Fitting an antibody to a Brevibacillus SET domain protein

A phenylalanine sits on a helix of our target, a SET domain-containing protein from Brevibacillus, its oily ring next in sequence to a polar asparagine. The binder is an antibody Fv, made of VH and VL chains. Every structure and binding outcome here is computed rather than measured.

The target sequence: MLRIEYIEGKGRGVIAAKNIKQGTIIERSPVIVIPQNEIPYIFNTVLINYSFSWGSNETAIALGCGSLYNHSYHPNATYYTRIDDMCIVFQALENIQAGQEITIDYGWHPNAFVWE

The starting design: VH: QVQLQQSDAELVKPGASVKISCKASGYGLRFLGMHWAKQKPEQGLEWIGYIVPHLGMIKYNEKFKGKATLTADKSSSTAYMQLNSLTSEDSAVYFCKRIAGDHWGQGTTLTVSS VL: DIQMTQSPASLSVSVGETVTITCRASENAEDLVAWYQQKQGKSPQLLVYAASNLADGVPSRFSGSGSGTQYSLKINSLQSEDFGSYYCQHNFKPPYTFGGGTRLEIK

Predicted complex (target, then binder):
Amino acid sequence: MLRIEYIEGKGRGVIAAKNIKQGTIIERSPVIVIPQNEIPYIFNTVLINYSFSWGSNETAIALGCGSLYNHSYHPNATYYTRIDDMCIVFQALENIQAGQEITIDYGWHPNAFVWE
Amino acid sequence: QVQLQQSDAELVKPGASVKISCKASGYGLRFLGMHWAKQKPEQGLEWIGYIVPHLGMIKYNEKFKGKATLTADKSSSTAYMQLNSLTSEDSAVYFCKRIAGDHWGQGTTLTVSS
Amino acid sequence: DIQMTQSPASLSVSVGETVTITCRASENAEDLVAWYQQKQGKSPQLLVYAASNLADGVPSRFSGSGSGTQYSLKINSLQSEDFGSYYCQHNFKPPYTFGGGTRLEIK
């Protein structure tokens, strides 16, 4: 259903192995939660670059393909956390053809990033 | 290989602003997390802050709040630091460094003419 | 904030000698202390991370030690290419402060 492939200029990404209909749950990725007191130990490692925010003060690494979806400003998928189920759910925003990369919006909008 | 290329040296007048760039090449946009540091001539290093664009995280050293503003532009794979209300105390070499690993930009020399 | 007090500020030593540089953190830094070497006009280069782990490609004559609030960088059998400046930095919690630096000069 999903393939991990090297994508030039982006590193690894997640490719649809078959057509995926709009609204389909692509993946329910179990997470490894990093407690607040352990974040300093991973902050300056590669893991910070694969992390999602989790709850109010934690971060998480998504298993399966979950931490490998690349960013797009025009994504074909979305994600949301299920805290009680310890997972991140990835869902198609539109029809995705086999061979297309599955992308999400990391919240990487230039004007959305203000922490003073 | 991962490369961080910083913008050229700047000579500016007191009271002006400057925007220093740090362009990442050789890796994906997900890895644009950056630290910034200041080094005055023949003096030590000071940590300014970090930006982690994909997590929406920015943190400043309190000493640099109001002085420095960190931003990033994914479309150009570039992190930026803007310095405001420049004085001669801001004359220094400024470095960007990738949050993970040991990849530093080459440094940008800022000279504020008094 | 955690402050890093580095000593000595400078050293003048001969090739072949053993050098120890120290950093004291004002609070427990949880062993998340790095050591950098900086040649004049260049960016810093990582030597040691997490107090005692040698970075890839760093000669075995370099070693780091310490825990809690006390950390050291040791250089055995100093070589001519080892002169320059050395900095400790903690990376436990912001602000990620540096030590004041040690200028190492070859006598």

Numbering runs sequentially along each chain, without an antibody scheme. Binder residues are marked VH or VL, and unmarked ones belong to the target. Each step modifies the current lead, initially the starting design, which has no reliable placement on the target.

Step 1. The claim is that VH Pro53→Val makes a better binder. Agree or disagree?

Prediction: Disagree; it is about equal. Removing proline can loosen the second VH loop, but neither version settles into a dependable pose, so there are no contacts to compare. The swap is dropped.

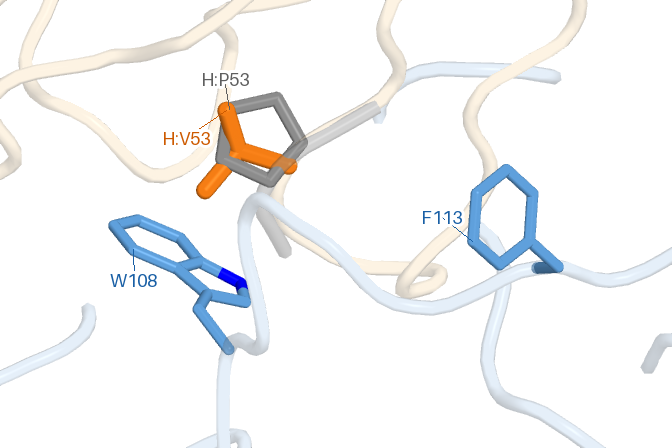
VH Pro53→Val, with the old side chain gray, the new one orange, and target Trp108 and Phe113 blue. These views use one predicted model apiece and draw its polar contacts as dashes; the text counts only contacts that most of the models share.

Step 2. Is VL Glu30→Trp expected to increase affinity?

Prediction: No, a decrease is expected. A bulky aromatic replaces a negative charge in the first VL loop. With both poses uncertain, contacts cannot explain the loss. Glutamate stays.

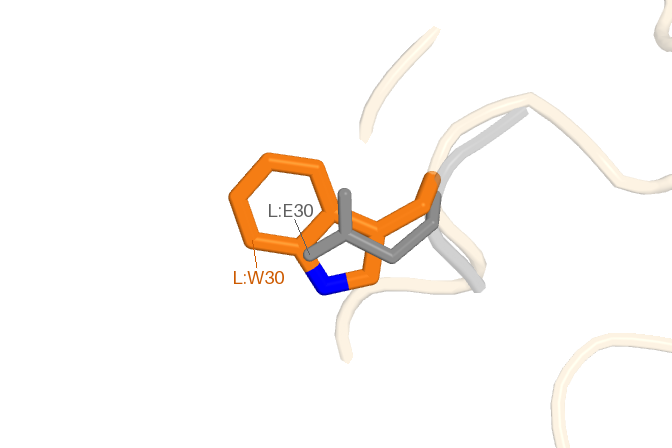
VL Glu30→Trp, with the old binder laid onto the new pose and no target residue close enough to draw.

Step 3. Does VL Tyr96→Asp affect how the antibody binds?

Prediction: It doesn't appear to. The small acid replacing the ring in the third VL loop finds no consistent partner on the target, and the starting design remains the lead.

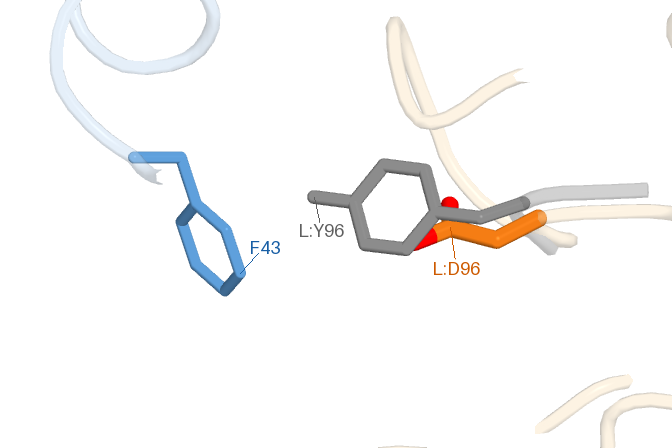
VL Tyr96→Asp beside target Phe43.

Step 4. Does VH Leu29→Ser/VH Ala100→Gly/VL Tyr96→Phe leave the target bound more firmly?

Prediction: Yes, more firmly, and a defined pose emerges. VH Ser29 rests against His71, VH Gly100 grazes Phe43 and Thr45, and VL Phe96 packs against Phe43 and Trp115. A ring without a hydroxyl may suit those aromatic neighbours, and the smaller VH residues may allow a closer approach. No single swap can take the credit, and all three enter the current lead.

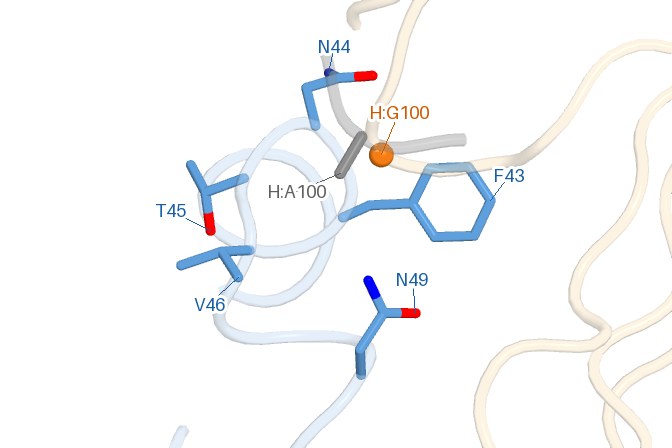
VH Ala100→Gly with target Phe43, Asn44, Thr45, Val46 and Asn49.

Step 5. Suppose someone claims that VH Ile99→Lys improves on the current lead. Do you agree?

Prediction: Disagree; it binds far worse. The isoleucine, in the third VH loop, lies against Phe43, and with lysine the pose becomes uncertain. A flexible, charged chain is probably a poor substitute for a branched hydrocarbon beside that ring. Isoleucine stays.

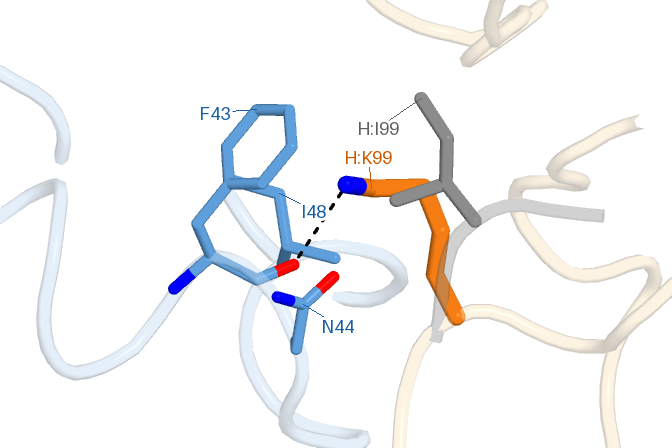
VH Ile99→Lys with target Phe43, Asn44 and Ile48.

Step 6. Should we expect VH Tyr50→Arg to raise affinity?

Prediction: No, it should fall. This tyrosine in the second VH loop meets Phe43 and Trp115, while the arginine version cannot be placed reliably. Arginine can stack on aromatic rings, but this patch seems to prefer a neutral partner. The lead is unchanged.

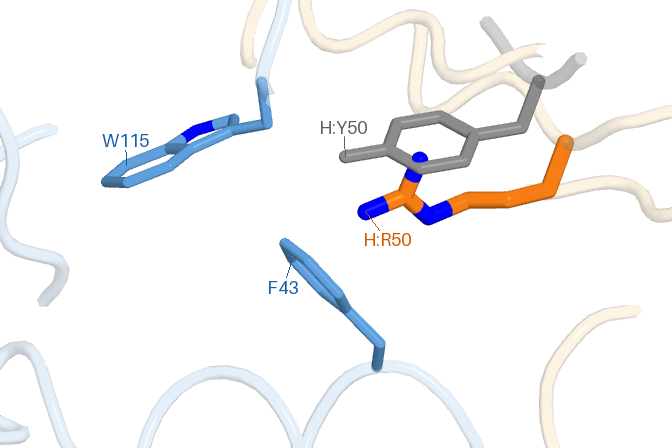
VH Tyr50→Arg with target Phe43 and Trp115.

Step 7. Does VH Ser29→Asn/VH Tyr50→Phe/VH Val52→Ser make a difference to binding?

Prediction: It seems to: binding weakens. In the lead, the serine touches His71, the tyrosine meets Phe43 and Trp115, and the valine brushes Phe43. The variant has no clear pose and is dropped. Crowding near His71, the missing tyrosine hydroxyl or added polarity near Phe43 could each be responsible.

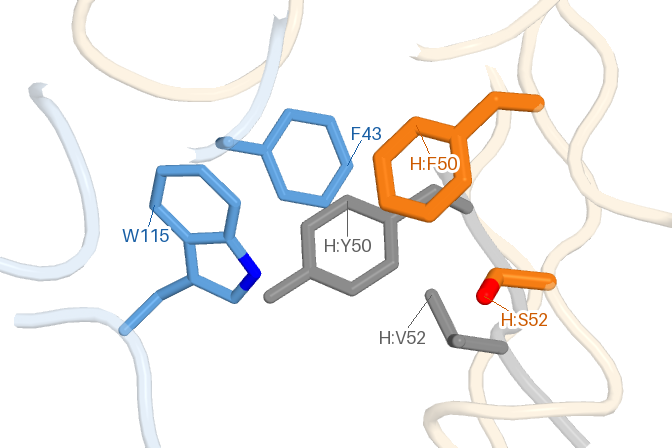
VH Tyr50→Phe/VH Val52→Ser with target Phe43 and Trp115.

Step 8. I'm curious: does VH Lys59→Val hold the target more firmly than the current lead?

Prediction: No, less firmly. The lysine, in the second VH loop, only skims Trp115, yet valine leaves the pose in doubt. So light a contact does not explain the loss. Lysine stays.

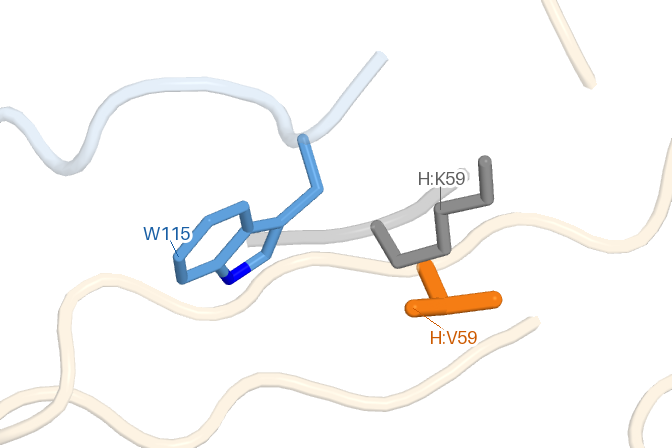
VH Lys59→Val beside target Trp115.

Step 9. The claim now is that VH Ile99→Asn gives a better binder. Agree or disagree?

Prediction: Disagree; it binds worse, so isoleucine is kept. Its packing on Phe43 gives way to an unsettled pose. Asparagine is neutral and roughly similar in size, which suggests that this position needs nonpolar surface as well as freedom from charge.

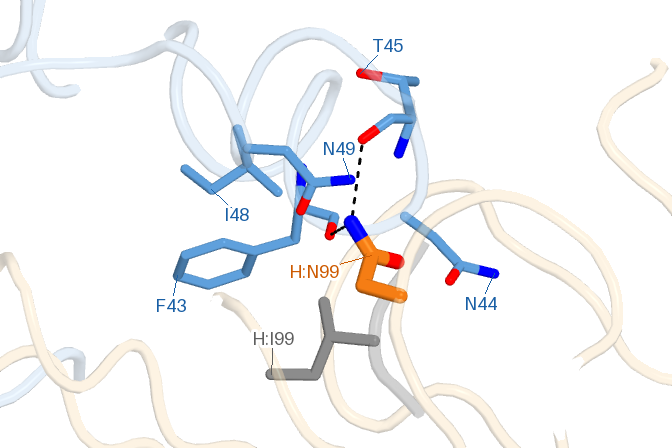
VH Ile99→Asn with target Phe43, Asn44, Thr45, Ile48 and Asn49.

Step 10. Is VH Phe31→Ile/VH Ile99→Glu expected to increase affinity?

Prediction: No, a large decrease is expected. In the lead, VH Phe31 in the first loop lies against Asn49 and Tyr50, and VH Ile99 against Phe43. The variant has no trustworthy pose and is discarded. Glutamate is a natural suspect after the other polar replacements at VH 99, but the paired swap may contribute.

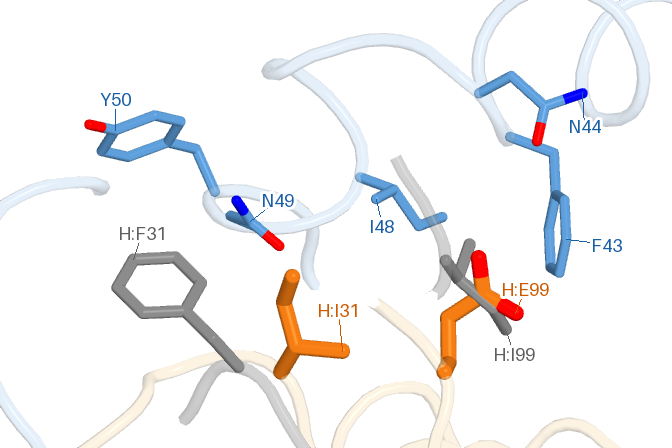
VH Phe31→Ile/VH Ile99→Glu with target Phe43, Asn44, Ile48, Asn49 and Tyr50.

Step 11. Does VH Phe31→Gly/VL Phe92→Trp affect binding?

Prediction: It seems to: binding improves. VH Gly31 gives up the packing on Asn49 and Tyr50, keeping only a faint touch on Asn49. In the third VL loop, where phenylalanine meets Tyr41, the broader tryptophan covers Pro40 too.

Elsewhere, VH Ser29 gains a hydrogen bond to the His71 backbone, VH His35 trades Phe43 packing for a hydrogen bond to Asn44, and VH Ile99 reaches Ile48. VH Tyr50 loses its packing on Trp115, and VH Lys74 its hydrogen bond to the Tyr106 backbone. Shrinking one side chain while enlarging another may reseat the antibody, though their effects cannot be separated. Both swaps carry forward.

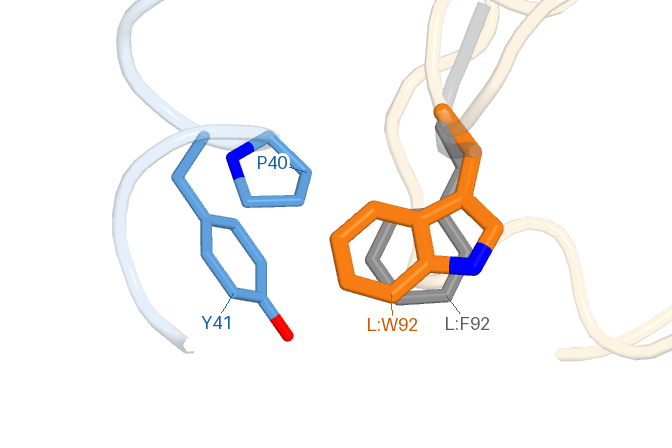
VL Phe92→Trp with target Pro40 and Tyr41.

Step 12. Would VH Ser29→Thr/VH His54→Gly/VH Leu55→Lys give a firmer hold on the target?

Prediction: No, a looser one. VH Thr29 keeps serine's His71 contacts but loses those with Asn70 and Tyr106. In the second loop, VH His54 hydrogen bonds to the Ile48 and Ser51 backbones and packs against Asn49 and Tyr106, whereas glycine merely grazes Tyr106 and Trp108.

VH Lys55 keeps leucine's Ile48 contact, exchanges Phe52 packing for a hydrogen bond to its backbone, touches Ser51 and bonds to Thr59. The VH Gly33 backbone also bonds to Asn49. These gains apparently fail to repay the losses, and the set is dropped.

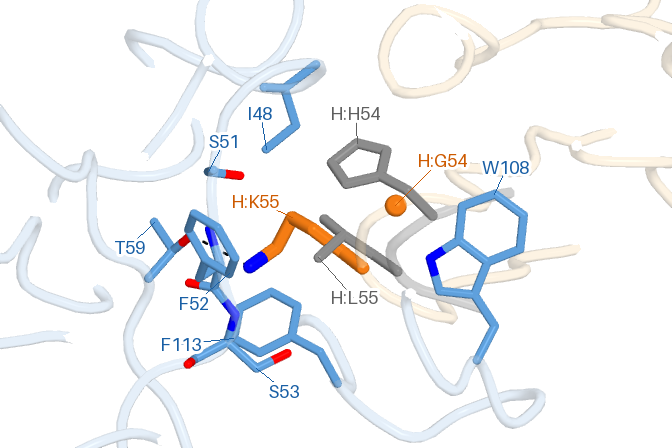
VH Leu55→Lys/VH His54→Gly with target Ile48, Ser51, Phe52, Ser53, Thr59, Trp108 and Phe113.

Step 13. Here is a claim: VH Val52→Leu beats the current lead. Agree or disagree?

Prediction: Agree, it binds better. Valine contacts Phe43, while the longer leucine also reaches Ile48 and Phe113, probably filling that hydrophobic patch more completely. Around it, VH Tyr50 regains its Trp115 packing and VH His35 moves from Asn44 back to Phe43. VH His54 now bonds to Ser51's side chain instead of its backbone, and VH Leu55 releases Ile48. The swap joins the lead.

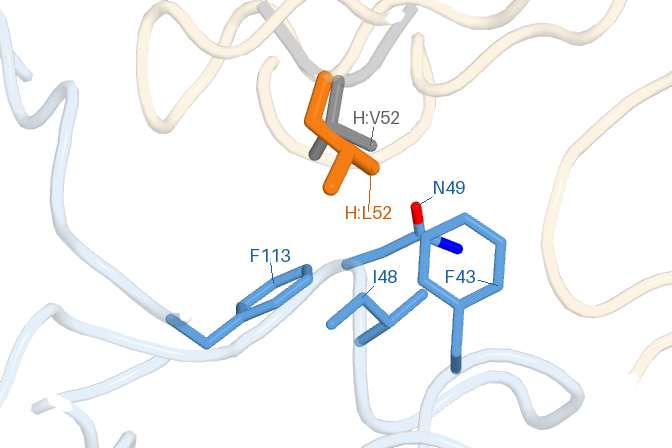
VH Val52→Leu with target Phe43, Ile48, Asn49 and Phe113.

Step 14. Should VL Trp92→Gly raise affinity?

Prediction: No, a steep drop is expected. Tryptophan covers Pro40 and Tyr41, while glycine scarcely reaches Pro40. The hydrogen bonds from VH Ser29 to the His71 backbone and from VH Tyr50 to Trp115 also go, as does VH Leu52's contact with Phe113. The large ring seems to steady the interface well beyond its own neighbours, and it stays.

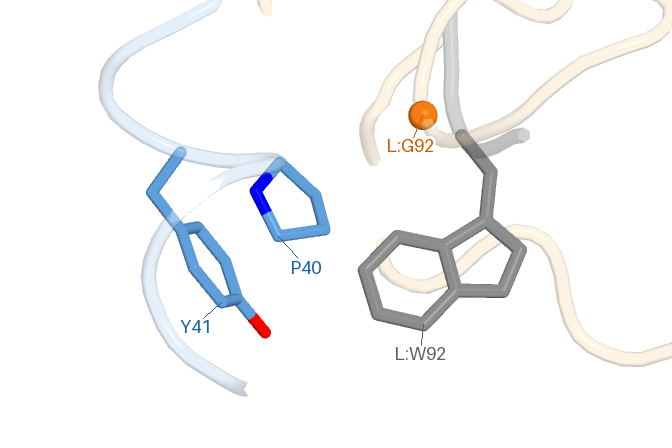
VL Trp92→Gly with target Pro40 and Tyr41.

Step 15. Does VL Asn91→Leu change how the target is bound?

Prediction: It seems to: binding improves, and the swap is kept. Both versions of this third-loop residue pack against Asn44 and hydrogen bond to it through their own backbone, so the direct contacts do not explain the gain. Nearby, VL Glu30 gains a hydrogen bond to Tyr41, VL Lys93 replaces VL Leu32 against Pro40, and VH His35 again leaves Phe43 to bond with Asn44. Leucine may help by adjusting how the loops sit.

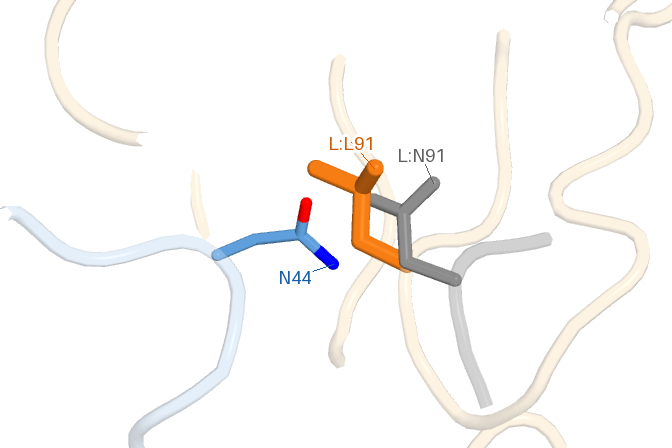
VL Asn91→Leu beside target Asn44.

That variant is the best design overall, with a confidently modelled interface and far better predicted binding than the start. It carries VH Leu29→Ser/Phe31→Gly/Val52→Leu/Ala100→Gly and VL Asn91→Leu/Phe92→Trp/Tyr96→Phe.

Its sequence: VH: QVQLQQSDAELVKPGASVKISCKASGYGSRGLGMHWAKQKPEQGLEWIGYILPHLGMIKYNEKFKGKATLTADKSSSTAYMQLNSLTSEDSAVYFCKRIGGDHWGQGTTLTVSS VL: DIQMTQSPASLSVSVGETVTITCRASENAEDLVAWYQQKQGKSPQLLVYAASNLADGVPSRFSGSGSGTQYSLKINSLQSEDFGSYYCQHLWKPPFTFGGGTRLEIK

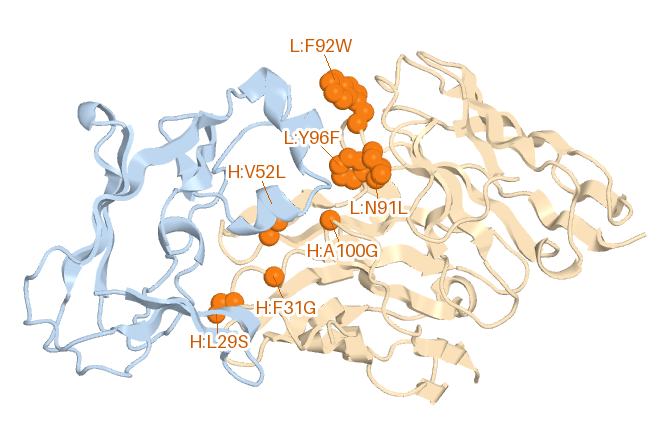
The whole final complex, with the target pale blue, the binder pale orange and side chains that differ from the start as orange spheres.

What does this target want? The predictions favor a largely nonpolar cradle around Phe43: branched aliphatic side chains at VH 52 and VH 99, and aromatic rings at VH 50 and VL 96 that also meet Trp115. They favor a broad ring at VL 92 over Pro40 and Tyr41, with leucine beside it at VL 91.

Around that core, the favored design places hydrogen bonds from VH Ser29 to Asn70 and His71, VH His35 to Asn44, VH His54 to Ile48 and Ser51, and VL Glu30 to Tyr41. VH Arg30 lies against Asn49, Tyr50, Phe52 and Tyr106, though no swap tests it. Small residues fit at VH 29, 31 and 100, on evidence from combined swaps only.

The predictions argue against polar or charged residues at VH 99, arginine at VH 50, valine at VH 59 and, in the starting design, tryptophan at VL 30. They strongly disfavor stripping the ring from VL 92.